Here's a walk through a minibinder aimed at a peptidoglycan binding-like domain-containing protein from the unclassified Parcubacteria group; the sequence used may be just one domain of it. Nothing below was measured in a lab: the structures were computed, and each better-or-worse call came from how a structure prediction model scored the interface.

Target sequence: MGESICTDEYLKEYIKYGRKNNPEEVTKLQEFLNNYMGEALPLTGFYGQLTREAVNRFQVRYSDEVLVPWLPYGLQSATTPTGYVYKTTKRWINMLVCSVLNLPIPPLP

Starting design, 82 residues: SERERRIRREVEELLRQLLNGRITPIQFFMSALDIIEKNGLSKSEARSLFRSYFERALRYFARRNPRNYRYFRQYLRLLFGE

This is the structural model for those sequences.
């Protein structure tokens, strides 16, 4: 039974290409990208090239929230995606899924 | 230990990818931070396991890429107090 008000983070782990990711977390990421960005990802639980490209598009679309905070740390530009669902990307996804969460911008780096 | 050896192999592969241009400085840095957090490494453990790899990147960029060199100087300060 779902409530209209969510109380927990949708993604609980960081996700990146080339690591052993939790398949449940990757499936949730794929569902998110399909639902919120109109992607057509297979729900494989595997973080492959198609999922990475979709994450890149998400990051560029939400650059102000996700990429700009990294400019001081070697990100080439505000439109250069990382492909890593890390501190700022994970936070923003969780806030988009659950708008009542008031997640602070995590301390960077 | 087996944990330390696994982490060192992981960071060595990240360094190879960085120097081959397959990942960027920020991707290398994020990956290192993730390893530190995921394994619950103290500051001294992170220094022991990671510092030489960051210094190798620093030396590689010193005459090749002044911008990347400055980022790696910053990374050393942020992670190791240098």
């Amino acid at each position: 039974m779902g409530e209209s008000i969510c109380t927990d983070e949708y993604l609980k782990e960081y996700i990146k290409y080339g690591r052993k990711n939790n398949p449940e977390e990757v499936t949730k990421l794929q569902e998110f990208l399909n639902n919120y960005m109109g992607e057509a990802l297979p729900l494989t639980g595997f973080y492959g090239q198609l999922t990475r490209e979709a994450v890149n598009r998400f990051q560029v679309r939400y650059s102000d929230e996700v990429l700009v905070p990294w400019l001081p740390y070697g990100l080439q530009s505000a439109t250069t995606p990382t492909g890593y669902v890390y501190k700022t990307t994970k936070r923003w996804i969780n806030m988009l899924v659950c708008s009542v969460l008031n997640l602070p911008i995590p301390p960077l780096p | 230990s087996e944990r330390e050896r696994r982490i060192r192999r992981e960071v060595e592969e990240l360094l190879r990818q960085l120097l081959n241009g397959r990942i960027t400085p920020i991707q290398f840095f994020m990956s290192a931070l993730d390893i530190i957090e995921k394994n619950g490494l103290s500051k001294s453990e992170a220094r022991s396991l990671f510092r030489s790899y960051f210094e190798r990147a620093l030396r590689y960029f010193a005459r090749r890429n002044p911008r990347n060199y400055r980022y790696f100087r910053q990374y050393l300060r942020l992670l190791f107090g240098e």

In the predicted complex, the starting binder sat on the target mainly through its helix 2, with helix 4 alongside. From helix 2, the binder's Ile26 and Met30 lay against a greasy, aromatic patch built around the target's Trp70, with Tyr73, Gly74 and Leu75 near Ile26 and Thr82, Tyr84 and Tyr86 near Met30. Binder residues Phe29 and Leu33 covered the target's Pro109, and Gln27 hydrogen-bonded to the backbone of Thr82. Further along the helix the surface turned polar: the binder's Ser31 hydrogen-bonded to the target's Lys16, and its Asp34 formed a salt bridge with Arg19. Helix 4 worked around the target's Tyr73, where the binder's Tyr75 hydrogen-bonded to the backbone and Leu78 rested on the ring, while Tyr71 lay against Gly74.

Each variant below was built on the working design, meaning the best one so far, and replaced it only if it was predicted to do better.

### Variant 1: S31K

S31K within the binding region of the binder was predicted to disfavor binding to the target, by a large margin. The working design stayed as it was.

Ser31 sits in helix 2, facing the positive edge of the site, and its small hydroxyl side chain hydrogen-bonded to the target's Lys16. With lysine there, the model could not settle on a reliable placement for the residue, so there are no new contacts to read. A likely reason is charge: the substitution put a second positive group next to Lys16, where a small neutral one had been.

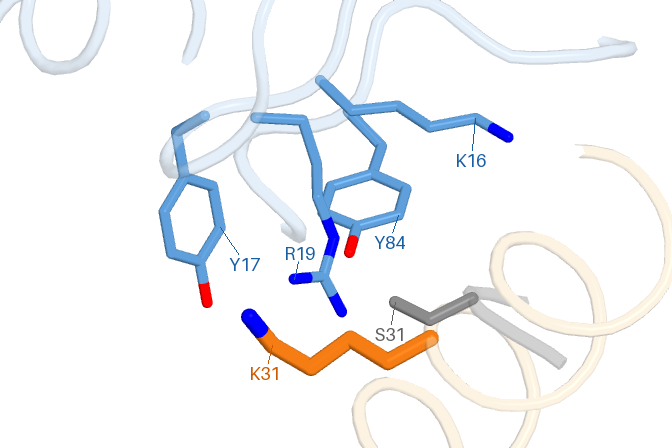
Close-up of S31K, with the old side chain in gray, the new one in orange and the target's Lys16, Tyr17, Arg19 and Tyr84 in blue. Here and below, any dashes link polar atoms that lie close in one sampled model; only those that persist from model to model count as bonds in the text.

### Variant 2: E55V/P66S

Carrying E55V/P66S, the binder was predicted to bind better than the working design. Both substitutions were carried forward.

Position 55 is in helix 3 and position 66 in helix 4. Neither the original Glu55 and Pro66 nor the new Val55 and Ser66 kept any steady contact with the target. The gain therefore can't be traced to the interface. An indirect effect through the binder's own fold is possible, but the contacts don't show one, and since the two changes came together, neither can claim the credit.

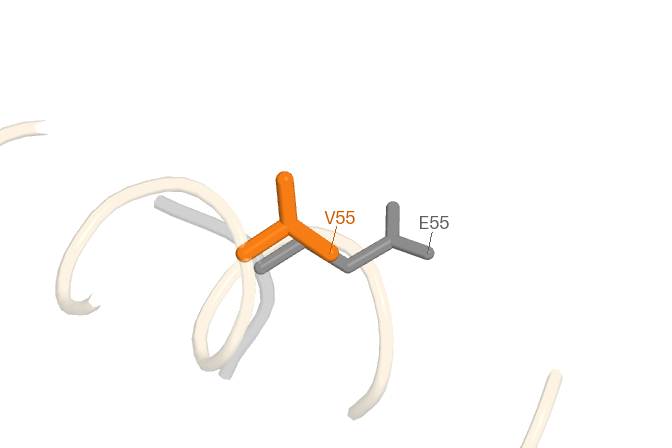
Close-up of E55V, where no target residue is close enough to be drawn.

### Variant 3: D34P

Introducing D34P was predicted to lower binding to the target, and by a lot. The substitution was dropped.

Asp34 lies in helix 2, and in the working design its negative charge made salt bridges with both Lys16 and Arg19 of the target. Proline has no charge to offer, and the model found no dependable position for it. Proline also fits poorly inside a helix, which probably mattered here, because this helix carries most of the interface.

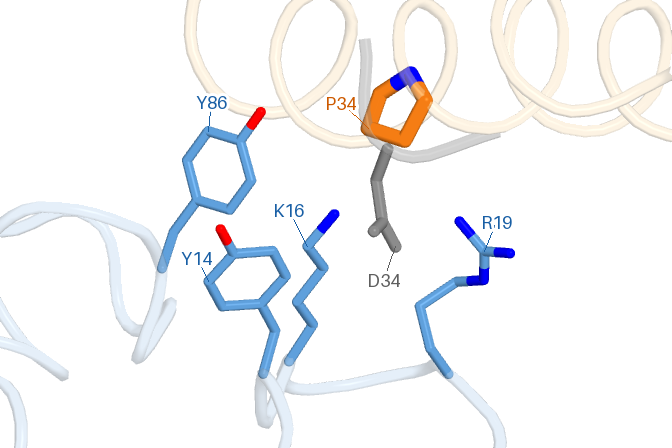
Close-up of D34P, with the target's Tyr14, Lys16, Arg19 and Tyr86.

### Variant 4: Y75V

Y75V / the target: unfavorable, strongly so, by prediction. The working design kept its tyrosine.

Tyr75, in helix 4, did two jobs on the target's Tyr73: it hydrogen-bonded to the backbone and lay against the side chain. Val75 made only marginal contact with Tyr73, and the binder's Phe29 lost its own contact with that residue too. Valine is smaller and has no polar group in its side chain, so it could replace neither the hydrogen bond nor the broad aromatic contact, which is the likely explanation.

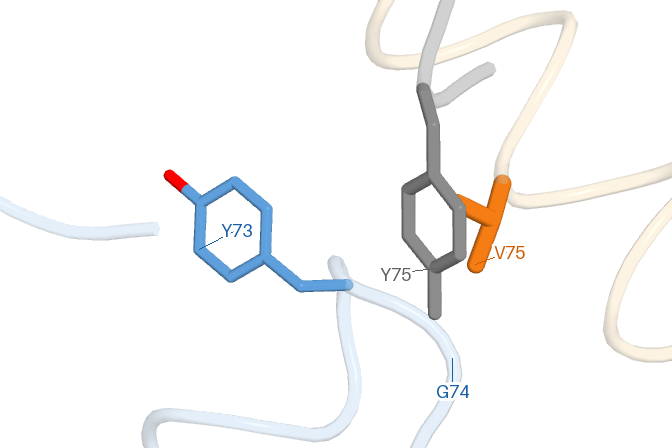
Close-up of Y75V, with the target's Tyr73 and Gly74.

### Variant 5: M30G

Here's the takeaway for M30G: predicted binding deteriorated badly. Met30 stayed.

Met30 is in the middle of helix 2, and its long, flexible, nonpolar side chain nestled among the target's Trp70, Tyr84 and Tyr86. Glycine has no side chain to put there, and the model gave no trustworthy placement for the variant. The simplest inference is that the aromatic pocket lost the group that had been filling it.

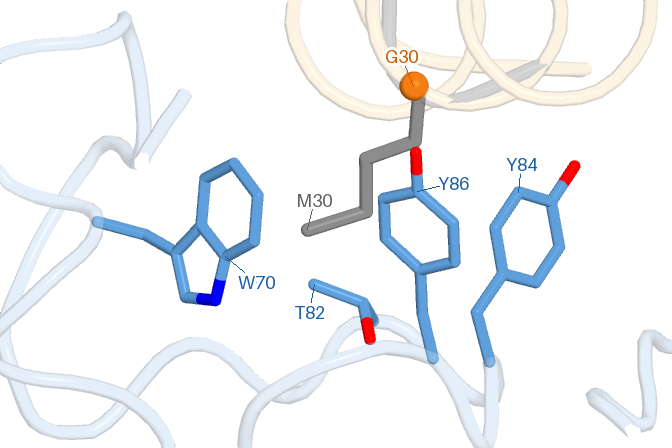
Close-up of M30G, the variant laid onto the earlier design's pose, with the target's Trp70, Thr82, Tyr84 and Tyr86.

### Variant 6: M30R

The M30R variant was built from the working design. Toward the target, it was predicted to be much the weaker binder, so it was not kept.

This is the same spot against Trp70, Tyr84 and Tyr86 of the target, but now with a side chain that is long and charged. Again the model could not place the residue with any confidence. Length alone evidently wasn't enough in the predictions; arginine's charge probably suits this largely nonpolar pocket poorly.

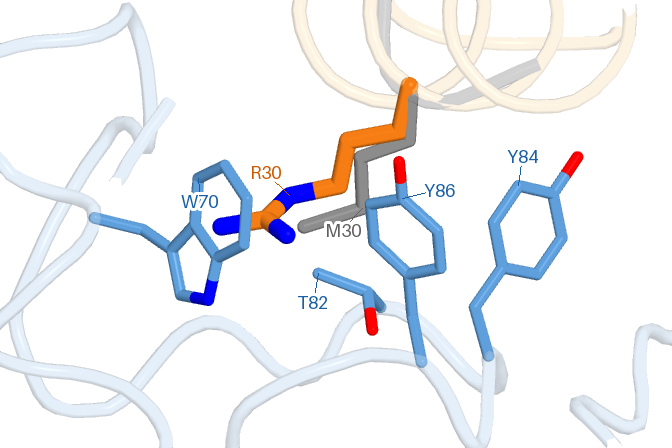
Close-up of M30R, the variant laid onto the earlier design's pose, with the target's Trp70, Thr82, Tyr84 and Tyr86.

### Variant 7: I26K/E37Q

I26K/E37Q within the binding region of the binder was predicted to disfavor binding to the target, again by a wide margin. Neither substitution was carried forward.

Both positions are in helix 2. Ile26 was nonpolar and rested against the target's Trp70, Tyr73, Gly74 and Leu75. Glu37, further along, only grazed the target's Tyr14. In the variant, neither Lys26 nor Gln37 could be placed reliably. A charged lysine looks like a poor match for the greasy patch under position 26, but with two changes made at once, this result can't say which one did the damage.

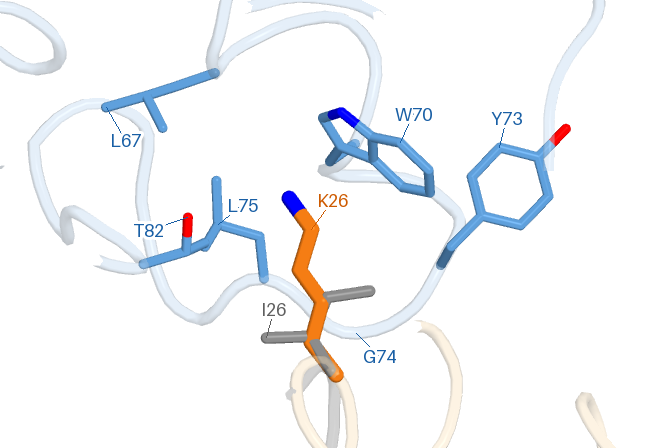
Close-up of I26K, the variant laid onto the earlier design's pose, with the target's Leu67, Trp70, Tyr73, Gly74, Leu75 and Thr82.

### Variant 8: I26Y

Carrying I26Y, the binder was predicted to bind far worse than the working design, which remained unchanged.

Tyr26 still had plenty to touch: it kept the target's Trp70, Gly74 and Leu75, let go of Tyr73 and picked up Thr82. The cost showed up next door. The binder's Gln27 lost its hydrogen bond to the backbone of Thr82 as well as its contact with Tyr84. Tyrosine is much bulkier than isoleucine, so it may have crowded out its neighbor.

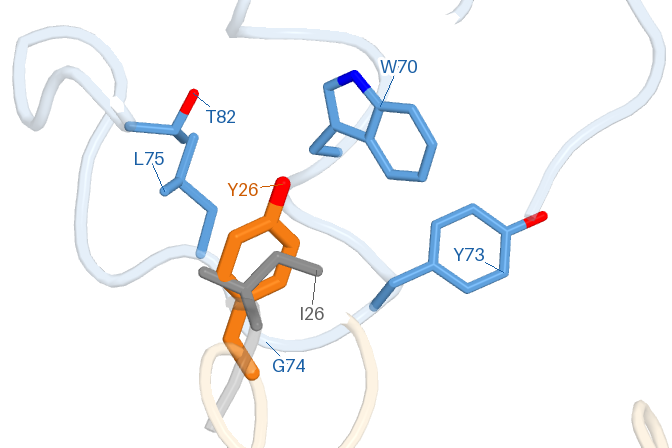
Close-up of I26Y, with the target's Trp70, Tyr73, Gly74, Leu75 and Thr82.

### Variant 9: Y75H/L78K

Introducing Y75H/L78K was predicted to lower binding to the target, a clear drop though not one of the largest. The working design stood.

Both positions are in helix 4. His75 kept what Tyr75 had: the hydrogen bond to the backbone of the target's Tyr73 and the contact with its side chain. At position 78, leucine's nonpolar contact with Tyr73 gave way to a lysine hydrogen bond to the backbone of Pro72, while the binder's Gln74 lost its own hydrogen bond to that same backbone. The visible changes center on position 78, which hints at the lysine, but the pair was never separated.

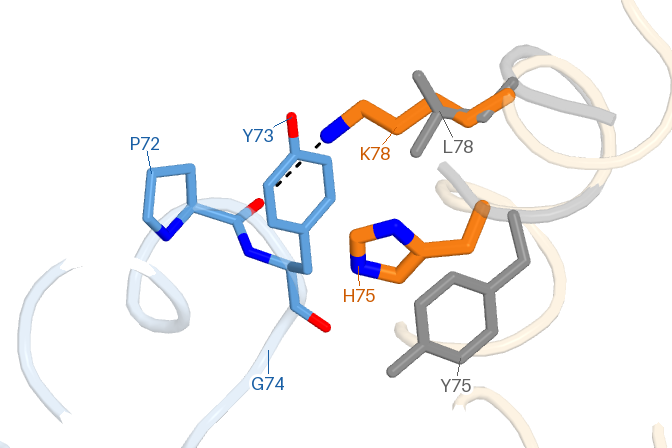
Close-up of Y75H/L78K, with the target's Pro72, Tyr73 and Gly74.

### Variant 10: E37Q

E37Q / the target: strongly unfavorable, by prediction. Glu37 was retained.

This was one half of the earlier I26K/E37Q pair, now on its own. Glutamine is about the same size as glutamate but neutral. Glu37 had only a marginal touch on the target's Tyr14, and so did Gln37, so the contacts don't explain a drop this large. What the variant does show is that E37Q alone was enough for a big predicted loss, which leaves the share due to I26K unknown.

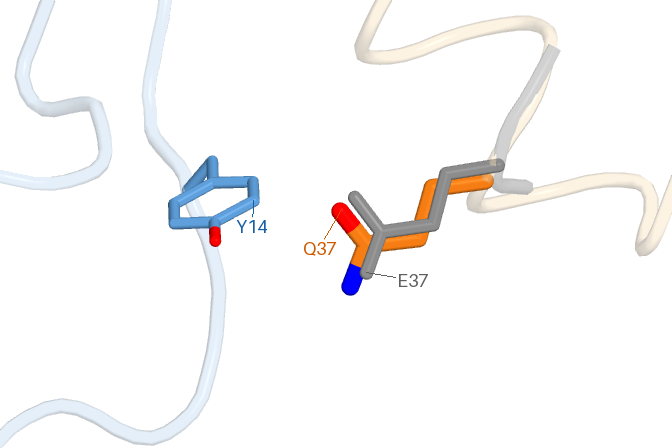
Close-up of E37Q, with the target's Tyr14.

### Variant 11: L78P

Here's the takeaway for L78P: predicted binding deteriorated sharply. Leu78 stayed in the working design.

Pro78 still rested on the target's Tyr73, just as leucine had. The losses were elsewhere on the binder: Ile26 and Phe29 came away from Tyr73, and Gln74 lost its hydrogen bond to the backbone of Pro72. There were small gains too, with the binder's Gln17 hydrogen-bonding to the backbone of the target's Gly18 and Tyr75 now touching Gly74. Proline's poor fit in a helix probably shifted the surroundings.

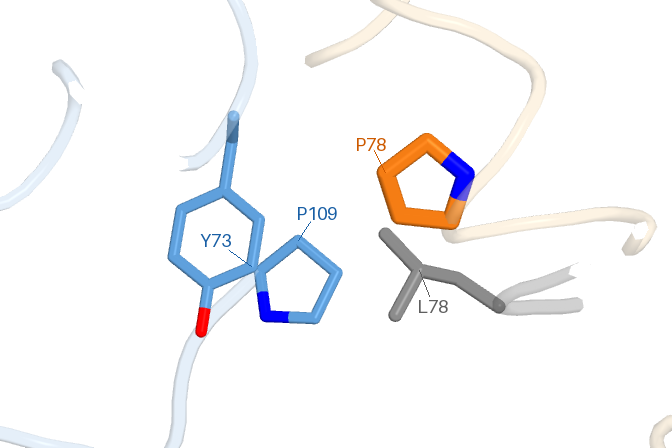
Close-up of L78P, with the target's Tyr73 and Pro109.

### Variant 12: Q74Y

The Q74Y variant was built from the working design. Toward the target, it was predicted to be by far the weaker binder, and it was set aside.

Gln74, in helix 4, used its polar side chain to hydrogen-bond to the backbone of the target's Pro72. Tyr74 gave that up and lay against Pro72 and Tyr73 instead. On paper that is more nonpolar contact, but it apparently didn't make up for the lost hydrogen bond.

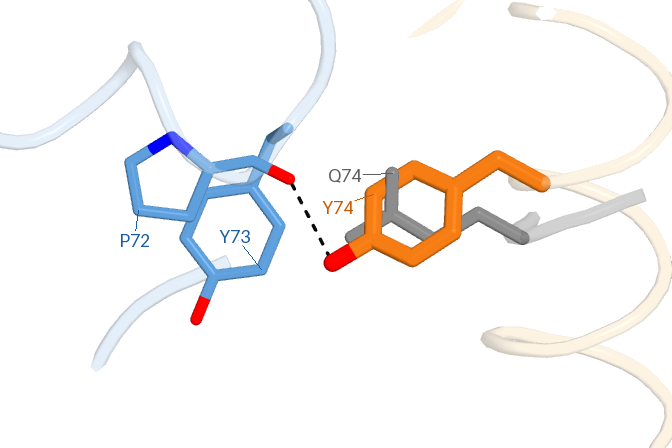
Close-up of Q74Y, with the target's Pro72 and Tyr73.

### Variant 13: D34E

D34E within the binding region of the binder was predicted to favor binding to the target. It became part of the working design.

Glutamate carries the same negative charge as aspartate on a slightly longer side chain. Asp34 had made salt bridges with the target's Lys16 and Arg19. Glu34 kept the one with Arg19, gave up Lys16, and added a hydrogen bond to Tyr84 plus contact with Tyr14 and Tyr86. The binder's Gln27 lost its contact with Tyr84 along the way. The extra length probably helped by letting the side chain reach the tyrosines while holding on to Arg19.

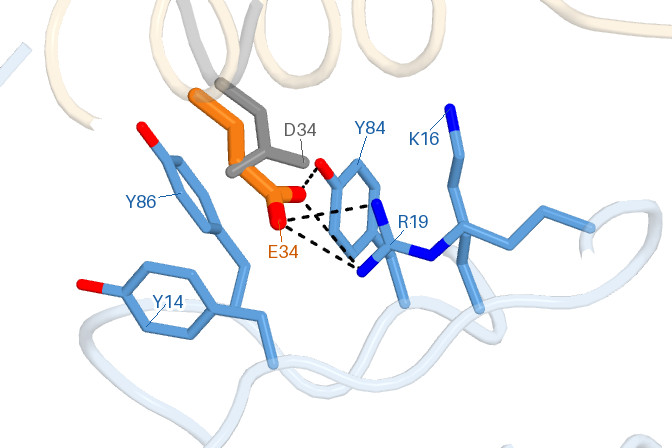
Close-up of D34E, with the target's Tyr14, Lys16, Arg19, Tyr84 and Tyr86.

### Variant 14: Y71N

Carrying Y71N, the binder was predicted to bind better than the working design, so the asparagine was carried forward.

Tyr71, in helix 4, had been lying against the target's Gly74. The smaller, polar Asn71 made only fleeting contact there. Glycine has no side chain to grip, which may be why the loss cost little. Why the variant actually improved isn't explained by the contacts.

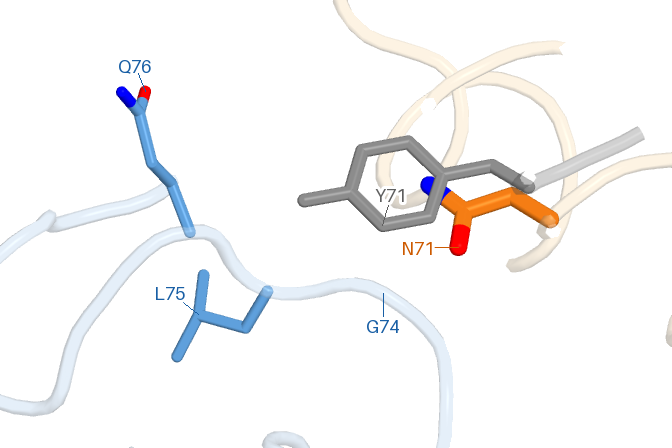
Close-up of Y71N, with the target's Gly74, Leu75 and Gln76.

### Variant 15: I26V

Introducing I26V was predicted to leave binding to the target intact. With no gain to bank, the working design kept Ile26.

Valine is a slightly trimmed isoleucine, still nonpolar. Ile26 touched the target's Trp70, Tyr73 and Leu75, whereas Val26 held on to Leu75 alone. Despite the thinner contact, the prediction barely moved, perhaps because the greasy character was preserved and nothing bulky was added.

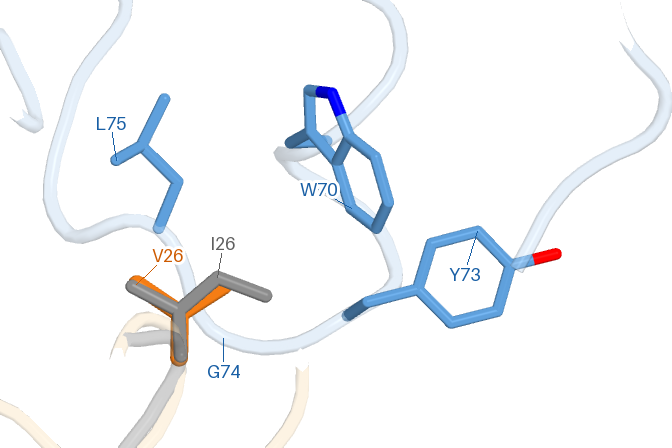
Close-up of I26V, with the target's Trp70, Tyr73, Gly74 and Leu75.

### Variant 16: E34M

E34M / the target: no real effect, by prediction. Glu34 stayed.

Methionine is about as long as glutamate but uncharged. The salt bridge with the target's Arg19 and the hydrogen bond to Tyr84 disappeared, and Met34 lay against Tyr14, Tyr84 and Tyr86 instead. Other contacts were reshuffled: the binder's Glu10 formed a salt bridge with the target's Lys20 and Gln27 regained Tyr84, while Ile26 lost Trp70, and Phe29 and Tyr75 lost Tyr73. Nonpolar contact with the tyrosines seems to have roughly offset the lost polar bonds.

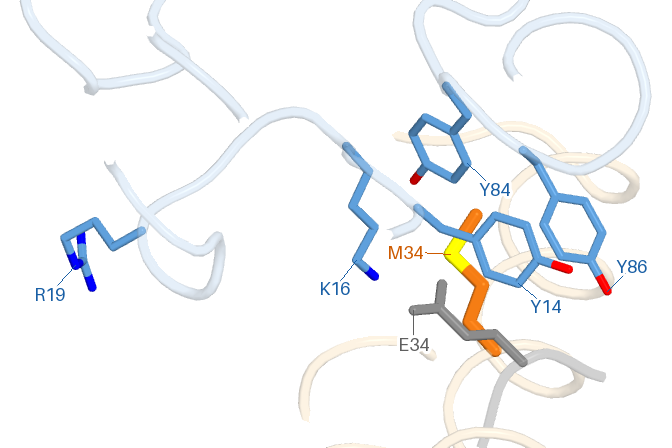
Close-up of E34M, with the target's Tyr14, Lys16, Arg19, Tyr84 and Tyr86.

### Variant 17: S31Y

Here's the takeaway for S31Y: predicted binding deteriorated severely, and Ser31 was kept.

Tyr31 made more contact than serine had, lying against the target's Lys16 and Tyr84 and hydrogen-bonding to the backbone of Tyr17. Around it, though, the binder's Glu34 swapped its salt bridge with Arg19 for one with Lys16. Glu10 picked up Arg19, and Met30 gained contact with Thr82. Tyrosine is far larger than serine, so the likely problem is that it disturbed a well-fitted neighborhood.

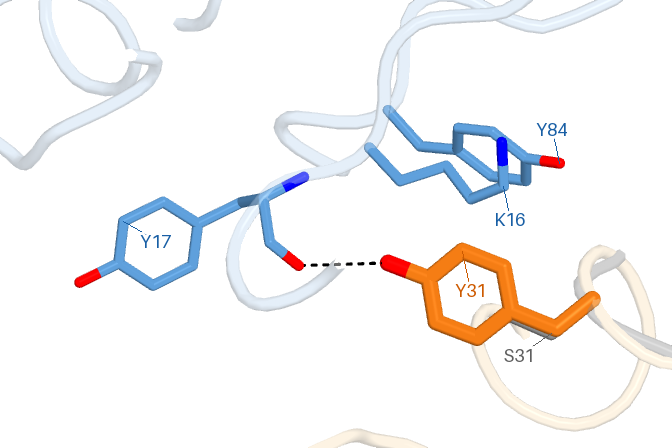
Close-up of S31Y, with the target's Lys16, Tyr17 and Tyr84.

### Where it ended up

The best design overall was the one from the Y71N variant, carrying E55V, P66S, D34E and Y71N relative to the start. It was predicted to bind far better than the starting design, and the model was confident in its interface.

Final design: SERERRIRREVEELLRQLLNGRITPIQFFMSALEIIEKNGLSKSEARSLFRSYFVRALRYFARRNSRNYRNFRQYLRLLFGE

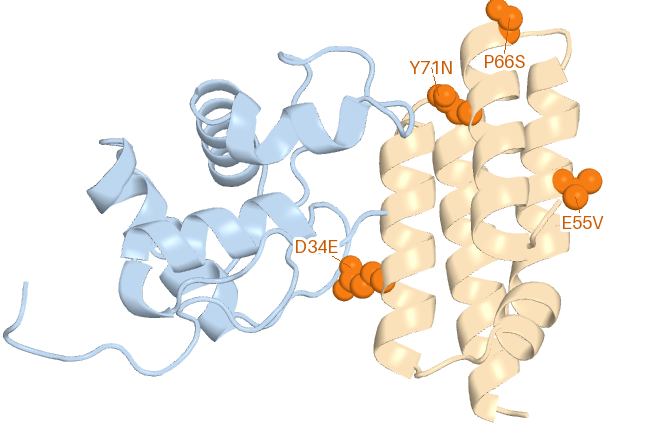
The whole final complex, with the target in pale blue, the binder in pale orange and the side chains that differ from the start as orange spheres.

### What this target wants from a binder

The predictions favor a nonpolar helix face against the target's Trp70, Tyr73 and Leu75. Position 26 wants a mid-sized aliphatic residue: isoleucine and valine did equally well, and tyrosine did badly. Lysine was only seen alongside E37Q, so its own effect is open. Position 30 wants a long, uncharged, nonpolar side chain such as methionine among Trp70, Tyr84 and Tyr86; glycine and arginine both failed there.

Near the target's Lys16 and Arg19, position 31 should stay small and polar, since lysine and tyrosine were both predicted to be costly. Position 34 favors reach: glutamate beat aspartate, and methionine matched glutamate, so charge is useful but not essential. Proline should be avoided there.

On helix 4, keep glutamine at 74 for its hydrogen bond to the backbone of Pro72, and an aromatic, hydrogen-bonding tyrosine at 75 for Tyr73. Valine failed at 75, and histidine was never tested alone. Leucine is the safe choice at 78; proline did poorly, and lysine was part of a losing pair. Position 71 did better with asparagine than with tyrosine.

Some lessons come without a mechanism. Glu37 is best left alone, and the E55V/P66S pair helped from outside the interface. Gln27, Phe29 and Leu33 also line the predicted interface, but they were never varied, so their importance is inferred from contacts only.